Side-chain preferences in an antibody designed against an acyl carrier protein

A surface that mixes charge with hydrophobic character poses an awkward chemical problem: a binder must cover the nonpolar groups without leaving nearby ions buried and unpaired. The site on this acyl carrier protein from Gammaproteobacteria is such a surface, with lysines, carboxylates and nonpolar side chains interspersed along helices and their adjoining loops.

Target sequence: MSNVVRDFIVSLLEKKQAIPAVLDINDYRFMESGHIDSLAVMKFILQIEDKFDIEISDEDMLSQQFQTVGGLSAIVNEKIGLK

Starting antibody Fv: VH: QVQLVQSGAEVKKPGSSVKVSCKASGYTFTSYHMHWVRQAPGQGLEWIGYILPYTGYTEYNQNFKDKATITADESTNTAYMELSSLRSEDTAFYFCARIQGEDDYWGQGTTVTVSS VL: DIQLTQSPSSLSASVGDRVTMSCKSSQSLEGWDPGKYGLAWYQQKPGKAPKLLIYWADKLQSGVPSRFSGSGSGTDFTLTISSLQPEDIATYYCHQDVPLDTFGGGTKLEIK

Modelled complex:
């Protein structure tokens, strides 16, 4: 079953640079790895917010879920469901 | 060496469909977006869409959302673009391309001719 | 959608001339990194695939003659050929990839 949110997030990350081989893409840590640094993170979030017409709060960005592709996907899917 | 080799020229009747292939070699196929670009005779370049083969994620130019379907097969390192409900204005050269960042690689182009 | 407007649509110049052409974007093309713009320039000769000349607005692709240069920022970009050569007859396209992809309408360059 496809996960459109996760797949979009992965597509964005790959546009910036290749993701290393991982066993589960959902566990990929895009900030800890240096893929998205503190300067790029706002553009990353704005593109996700625009794509899905949602808002990602400061609280979301500080959460443990935010740190992985899978966790960020879950945050975004939850916000889509609340619309 | 990165290579993108496309399927051969197609002549089609209006209302039919066509599927163009693009076989990639010389790089990790799943790690890069594969783009499709159209150029009608005497016209400019039009971006159709892309696929990220790793996930199958696609994006399309709004003008092509009801015309083109882009797919990929990881097992053969091949991307596909299918055009449906062909009209004479779909007559064009079609390119696949890896055009991301600092490098570009283009297929040789596939002519699709739509005539009655 | 981001629109790219190229001008002029066609251009005629003599060998040795300095040639400039413009690409204007409906939105800023600043990408992931501050000061980097997701704007590229392609050269296309009839019957051939396009060839990348300039990436990130001002970076010269390997193997491209140094007479080609790119400049600009934000929404306004320029391709310059410092001394036109006969082999530079082509159509030139700008392209952006922030966030989706768009080509400009092209500038057709001919030599008098």
């Amino acid at each position: 079953m496809s996960n459109v949110v996760r797949d979009f997030i992965v597509s964005l990350l790959e546009k910036k640079q290749a993701i290393p081989a991982v066993l589960d893409i959902n566990d990929y840590r895009f900030m800890e790895s240096g893929h998205i640094d503190s300067l790029a993170v706002m553009k990353f979030i704005l593109q996700i917010e625009d794509k899905f017409d949602i808002e990602i709060s400061d609280e979301d960005m500080l959460s443990q879920q935010f740190q992985t592709v899978g966790g960020l996907s879950a945050i975004v899917n939850e916000k889509i469901g609340l619309k | 060496q990165v290579q993108l080799v496309q399927s051969g020229a197609e002549v089609k009747k209006p209302g039919s469909s066509v599927k163009v292939s693009c076989k990639a070699s010389g790089y990790t196929f799943t790690s890069y977006h594969m783009h499709w670009v159209r150029q009608a005779p005497g016209q400019g370049l039009e971006w159709i869409g892309y696929i990220l083969p790793y996930t199958g994620y696609t994006e399309y130019n709004q003008n092509f959302k009801d015309k083109a379907t882009i797919t990929a097969d990881e097992s053969t390192n091949t991307a596909y673009m299918e055009l449906s409900s062909l009209r004479s204005e779909d007559t064009a050269f079609y390119f696949c391309a890896r055009i991301q960042g600092e490098d570009d690689y283009w297929g040789q182009g596939t002519t699709v001719t739509v005539s009655s | 959608d981001i629109q790219l407007t190229q001008s002029p649509s066609s251009l005629s110049a003599s060998v040795g001339d300095r040639v400039t052409m413009s690409c204007k974007s409906s939105q800023s093309l600043e990408g992931w990194d501050p000061g980097k713009y997701g704007l590229a320039w392609y050269q296309q000769k009839p019957g051939k695939a396009p060839k990348l000349l300039i990436y990130w607005a001002d970076k010269l692709q390997s193997g491209v003659p140094s007479r080609f240069s790119g400049s600009g920022s934000g929404t306004d970009f320029t391709l310059t050929i410092s001394s036109l050569q006969p082999e530079d007859i082509a159509t030139y396209y700008c392209h952006q990839d922030v966030p989706l992809d768009t080509f400009g309408g092209g500038t057709k360059l001919e030599i008098k």

None of these binders has been made or assayed; all structures and outcomes are computed. The prefixes H: and L: mark the antibody's heavy and light chains, numbered sequentially rather than by an antibody convention, and unprefixed residues belong to the target. Each round mutates the parent sequence, the best design so far, and is compared with it.

Round 1. H:H33Y, in CDR-H1, is predicted to diminish binding severely. The histidine hydrogen-bonds to S11 and rests against S11, E14 and K15 on the target's first helix. With tyrosine, no reliable binding mode emerges. The longer side chain may not fit so close to the helix, although there are no new contacts from which to judge.

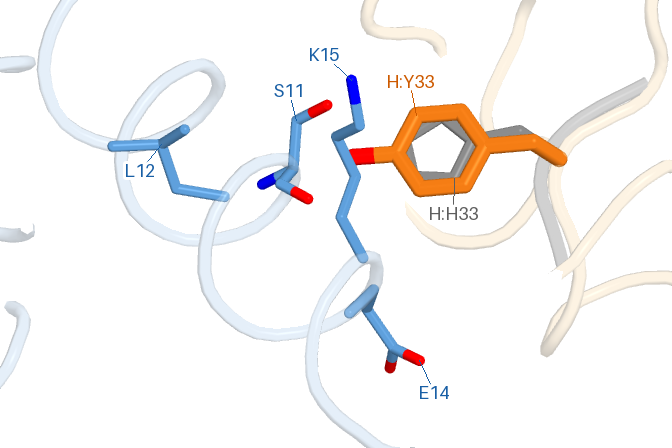
H:H33Y overlaid on the parent's pose near S11, E14 and K15, with the old side chain gray, the new one orange and target residues blue. These views use one predicted model apiece and draw its polar contacts as dashes; the discussion ignores those that don't recur across predictions.

Round 2. H:Y57W, in CDR-H2, leaves predicted binding essentially unchanged, and tyrosine is retained. Both rings lie against D7, F8 and S11. Tryptophan gives up the hydrogen bond to K51 but packs against that lysine and V4, while L:D101 gains a salt bridge to K15. These gains plausibly offset the lost bond.

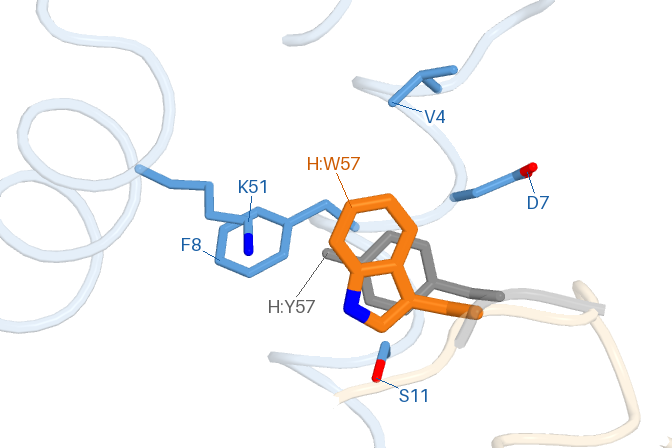
H:Y57W beside V4, D7, F8, S11 and K51.

Round 3. Together, H:S31Y, H:H33N and L:G31E bring a large predicted loss. In the parent, H:S31 only grazes E14 and L:G31 only grazes K43, whereas H:H33 is closely engaged with the helix. The variant cannot be placed with confidence. Removing the histidine is a reasonable suspect, but the three effects cannot be separated.

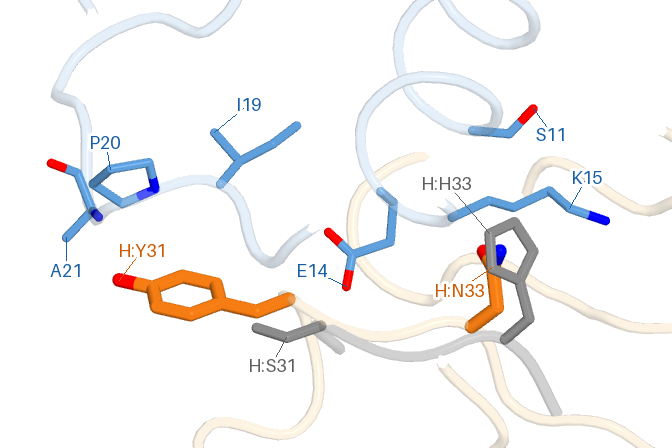
H:H33N and H:S31Y with S11, E14, K15 and residues I19 to A21.

Round 4. With H:Y57F, the modelled interface deteriorates. The ring still covers D7, F8 and S11, but without its hydroxyl it loses K51. New salt bridges from L:D33 to K16 and L:D101 to K15 do not compensate. Taken with the tryptophan result, this suggests that the position needs to reach K51, whether by hydrogen bonding or by packing.

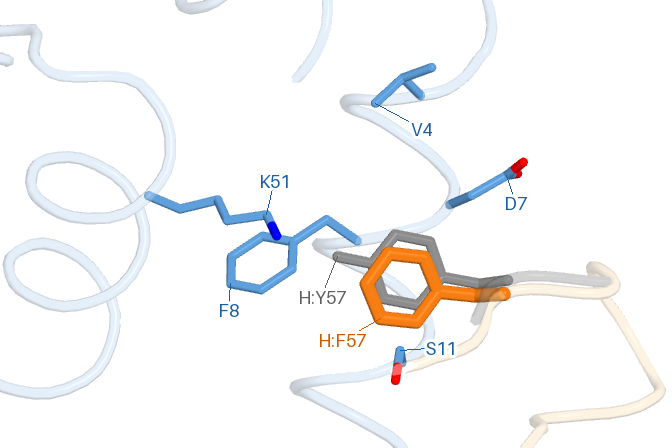
H:Y57F among D7, F8, S11 and K51.

Round 5. H:Y54R, also in CDR-H2, is predicted to boost binding and enters the parent sequence. Tyrosine lies against V10 and I25; arginine instead forms a salt bridge with E14 and a hydrogen bond to the backbone of I19. H:Q100 also settles against K15. A long cation with several hydrogen-bond donors seems well suited to a spot where a helix carboxylate adjoins accessible loop backbone.

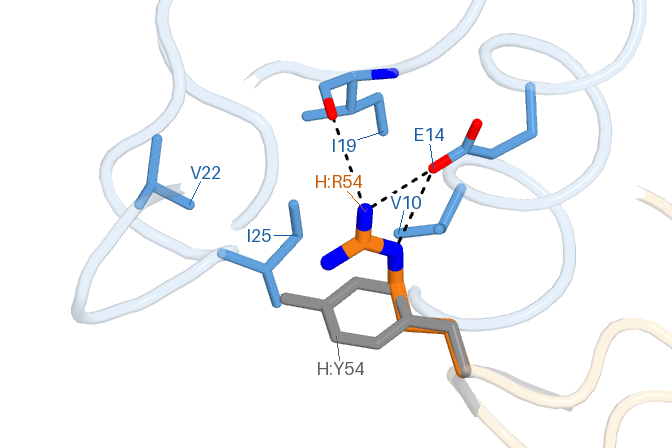
H:Y54R with V10, E14, I19, V22 and I25.

Round 6. The combination H:H33N, H:T55K and L:W32T is far less likely to bind, by the model. It alters three contacts at once: histidine on S11, threonine on D7 and V10, and the CDR-L1 tryptophan on L12, K16, I36 and F44. No dependable pose results. A small threonine could hardly cover the tryptophan's largely hydrophobic patch, but its share of the loss is unknown.

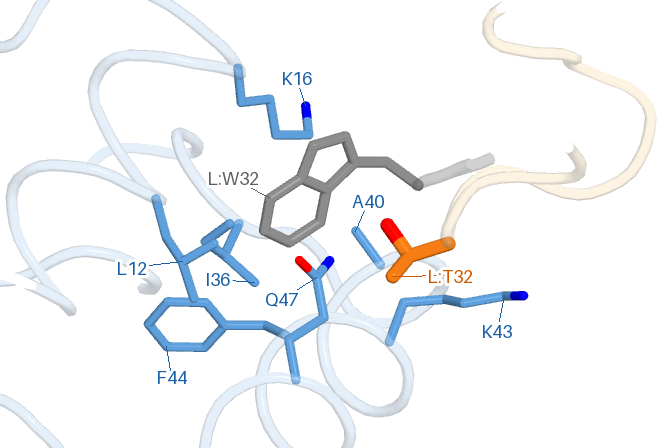
L:W32T overlaid on the parent's pose near L12, K16, I36 and F44.

Round 7. L:G31Y, in CDR-L1, is predicted to impair binding. Glycine brushes K43, and the much larger tyrosine makes only glancing contact with K15 and K43. The contacts do not explain the loss; the loop may depend on glycine's backbone freedom.

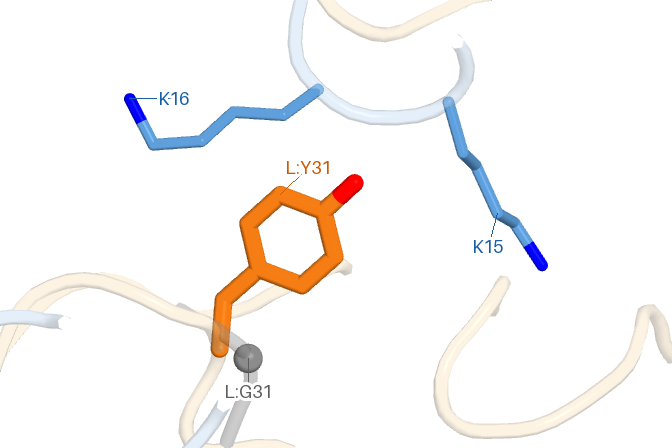
L:G31Y near K15 and K16.

Round 8. When H:H33F, H:Q100F and L:W32F are combined, the modelled interface deteriorates sharply. H:F33 preserves the histidine's packing but cannot hydrogen-bond to S11. H:F100 lies on K15, as glutamine does, and L:F32 loses I36 while picking up K43 and Q47. H:L52 also leaves S11, and H:Y57 loses its bond to K51. The missing hydrogen bonds may matter, though no single mutation can be blamed.

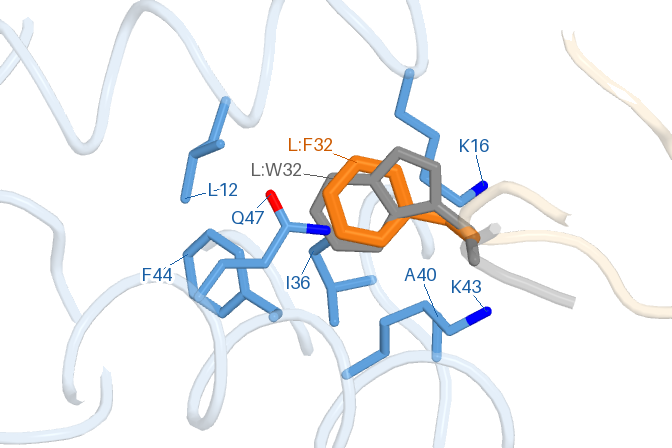
L:W32F with L12, K16, I36, K43, F44 and Q47.

Round 9. A large predicted loss follows from H:S31E, H:H33F and H:Y50K. Glutamate reaches P20 and A21, bonding to the latter's backbone, where serine has only faint contacts. However, position 33 again loses its bond to S11, and H:K50 replaces a lightly touching tyrosine with a positive charge beside K15. H:L52 slips off V10 and S11, and the H:Y57 bond to K51 disappears. Repulsion and poorer seating on the helix could both contribute.

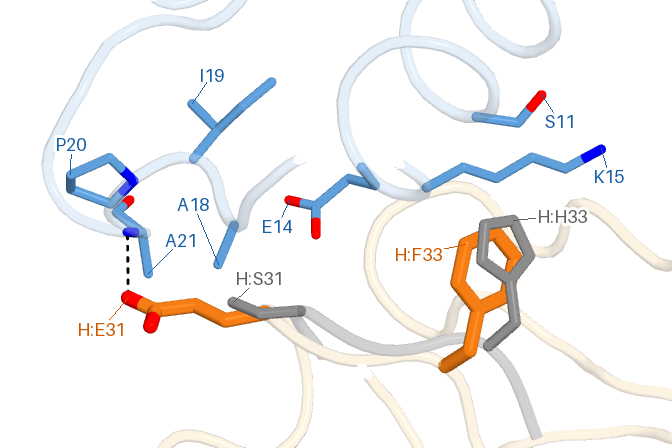
H:H33F and H:S31E with S11, E14, K15, P20 and A21.

Round 10. On its own, H:Q100F in CDR-H3 yields a predicted gain and is carried forward. Glutamine packs only against K15, whereas phenylalanine spans K15, K16 and Q17, and H:Y32 gains contact with A18. The ring probably exploits the methylene groups of these long polar side chains. The loss in round 8 therefore seems to stem from the accompanying mutations, or from the combination.

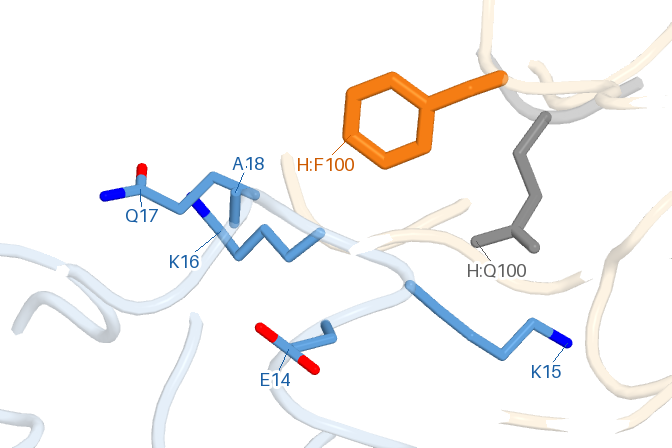
H:Q100F beside K15, K16 and Q17.

Round 11. H:T55R, in CDR-H2, is predicted to impair binding greatly. Threonine fits against D7 and V10. Arginine forms no salt bridge with D7, lying against I25 instead, and H:Y57 loses its bond to K51. A compact residue appears necessary here, consistent with the lysine variant in round 6.

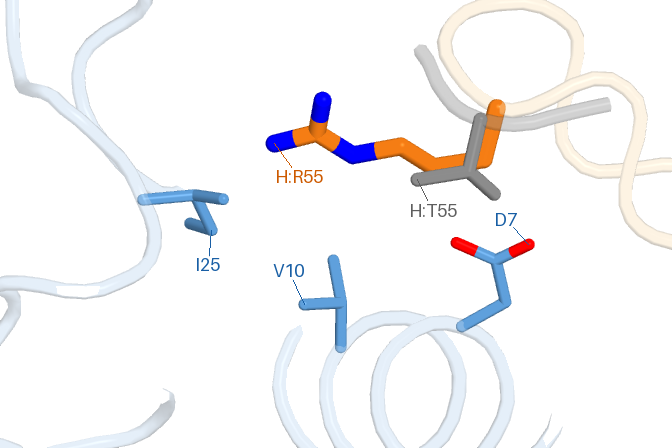
H:T55R with D7, V10 and I25.

Round 12. With H:G101N, L:V98D and L:P99Y, the modelled interface improves, and all three join the parent sequence. In CDR-L3, valine has no stable contact, whereas aspartate forms a salt bridge with K43 and a hydrogen bond to Q47. Tyrosine trades proline's backbone bond to K15 for packing on F8, Q47, D50 and K51, plus a hydrogen bond to D50. L:D101 pairs with K15. In CDR-H3, asparagine merely skims K16, where glycine makes no lasting contact. Fuller engagement of the helix bearing K43 is the likely benefit, although no mutation is isolated.

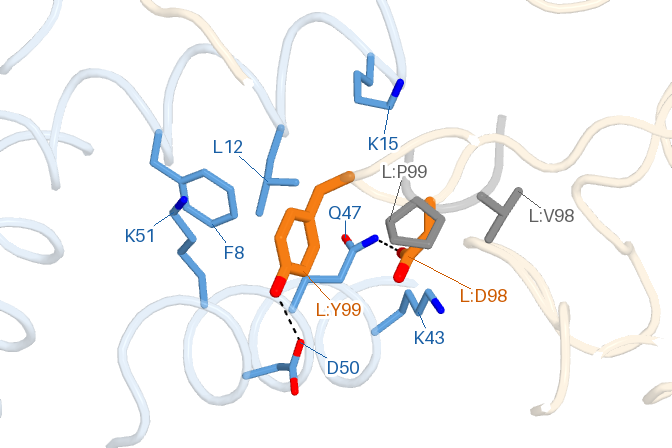
L:P99Y and L:V98D with F8, K43, Q47, D50 and K51.

Round 13. H:L52N, L:D98F and L:Y99W are together predicted to diminish binding drastically. Asparagine replaces leucine's packing on V10, S11 and E14 with hydrogen bonds to the latter two, while H:H33 loses its own bond to S11. L:F98 has a backbone bond to Q47 but no salt bridge to K43, and L:W99 keeps most of the tyrosine's packing but loses D50. The new hydrogen bonds apparently cannot replace the combined losses.

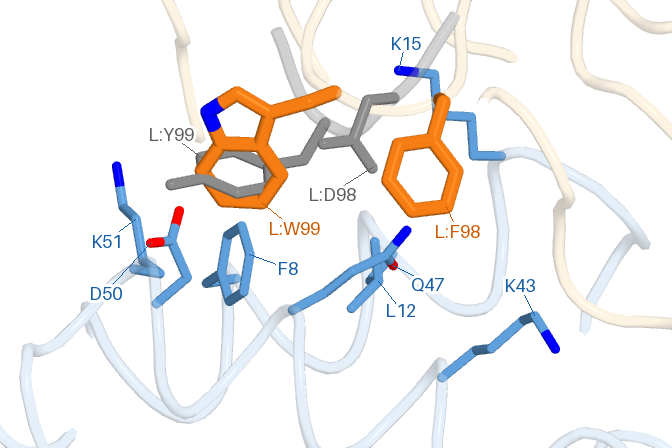
L:Y99W and L:D98F with F8, K43, Q47, D50 and K51.

Round 14. H:Y50F, in CDR-H2, makes little difference to predicted binding and is not adopted. Phenylalanine packs on K15, which tyrosine only brushes. Meanwhile, L:Y99 shifts from Q47 and its D50 hydrogen bond toward S11 and L12, and L:D98 loses its bond to Q47. The rearrangement looks like an even exchange.

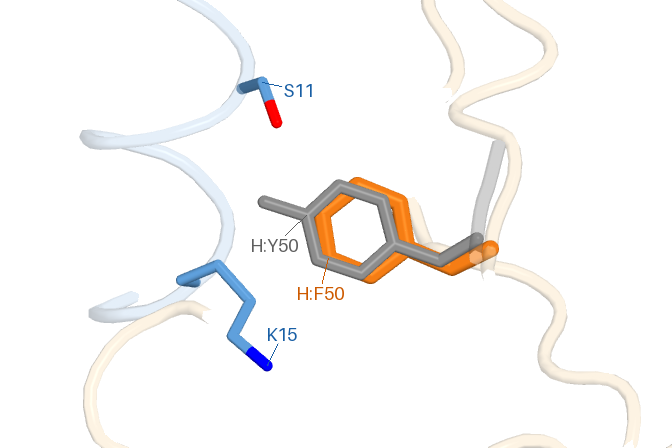
H:Y50F beside S11 and K15.

Round 15. L:D98Y makes the antibody less likely to bind, by the model, so aspartate stays. Tyrosine forfeits the salt bridge to K43 and the hydrogen bond to Q47, which it now scarcely reaches. L:Y99 also loses packing on F8 and Q47, and L:P34 leaves L39. The carboxylate thus appears to pair with the lysine and help position its neighbor.

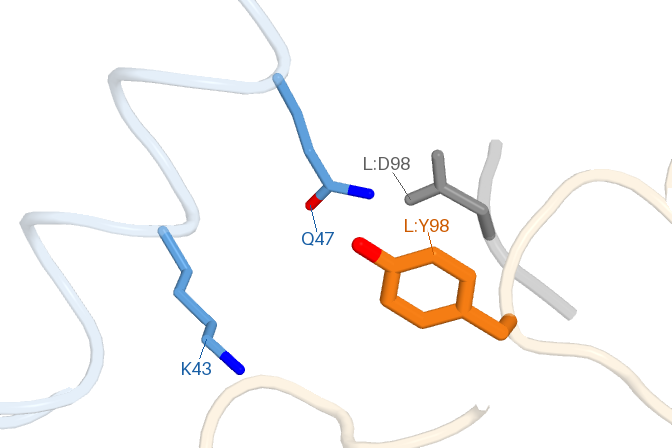
L:D98Y near K43 and Q47.

The best design is that of round 12, carrying H:Y54R, H:Q100F, H:G101N, L:V98D and L:P99Y. It is predicted to bind far better than the starting antibody, and its interface is modelled with confidence.

Final sequence: VH: QVQLVQSGAEVKKPGSSVKVSCKASGYTFTSYHMHWVRQAPGQGLEWIGYILPRTGYTEYNQNFKDKATITADESTNTAYMELSSLRSEDTAFYFCARIFNEDDYWGQGTTVTVSS VL: DIQLTQSPSSLSASVGDRVTMSCKSSQSLEGWDPGKYGLAWYQQKPGKAPKLLIYWADKLQSGVPSRFSGSGSGTDFTLTISSLQPEDIATYYCHQDDYLDTFGGGTKLEIK

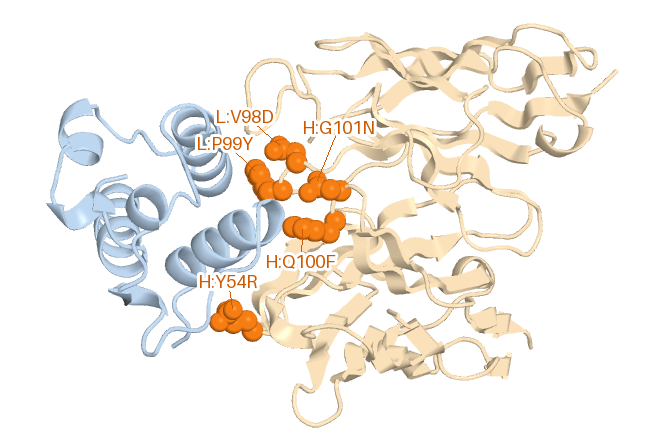
The final complex, with the target pale blue, the binder pale orange and side chains that differ from the start as orange spheres.

The predictions favor a close fit along the target's first helix: histidine at H:33 bonding to S11, a compact residue at H:55, and an aromatic at H:57 that reaches K51. They favor complementary charges, with H:R54 at E14 and L:D98 at K43, while H:E59 pairs with K51 and L:D101 with K15. Phenylalanine at H:100 suits the stretch from K15 to Q17. H:L52 on V10, L:W32 on I36 and F44, and L:Y99 on F8 and D50 complete the main interface, although these three are varied only alongside other mutations. The predictions argue against replacing H:H33, placing a long cation at H:55, or putting tyrosine at L:31 or L:98, and more tentatively against a positive charge beside K15.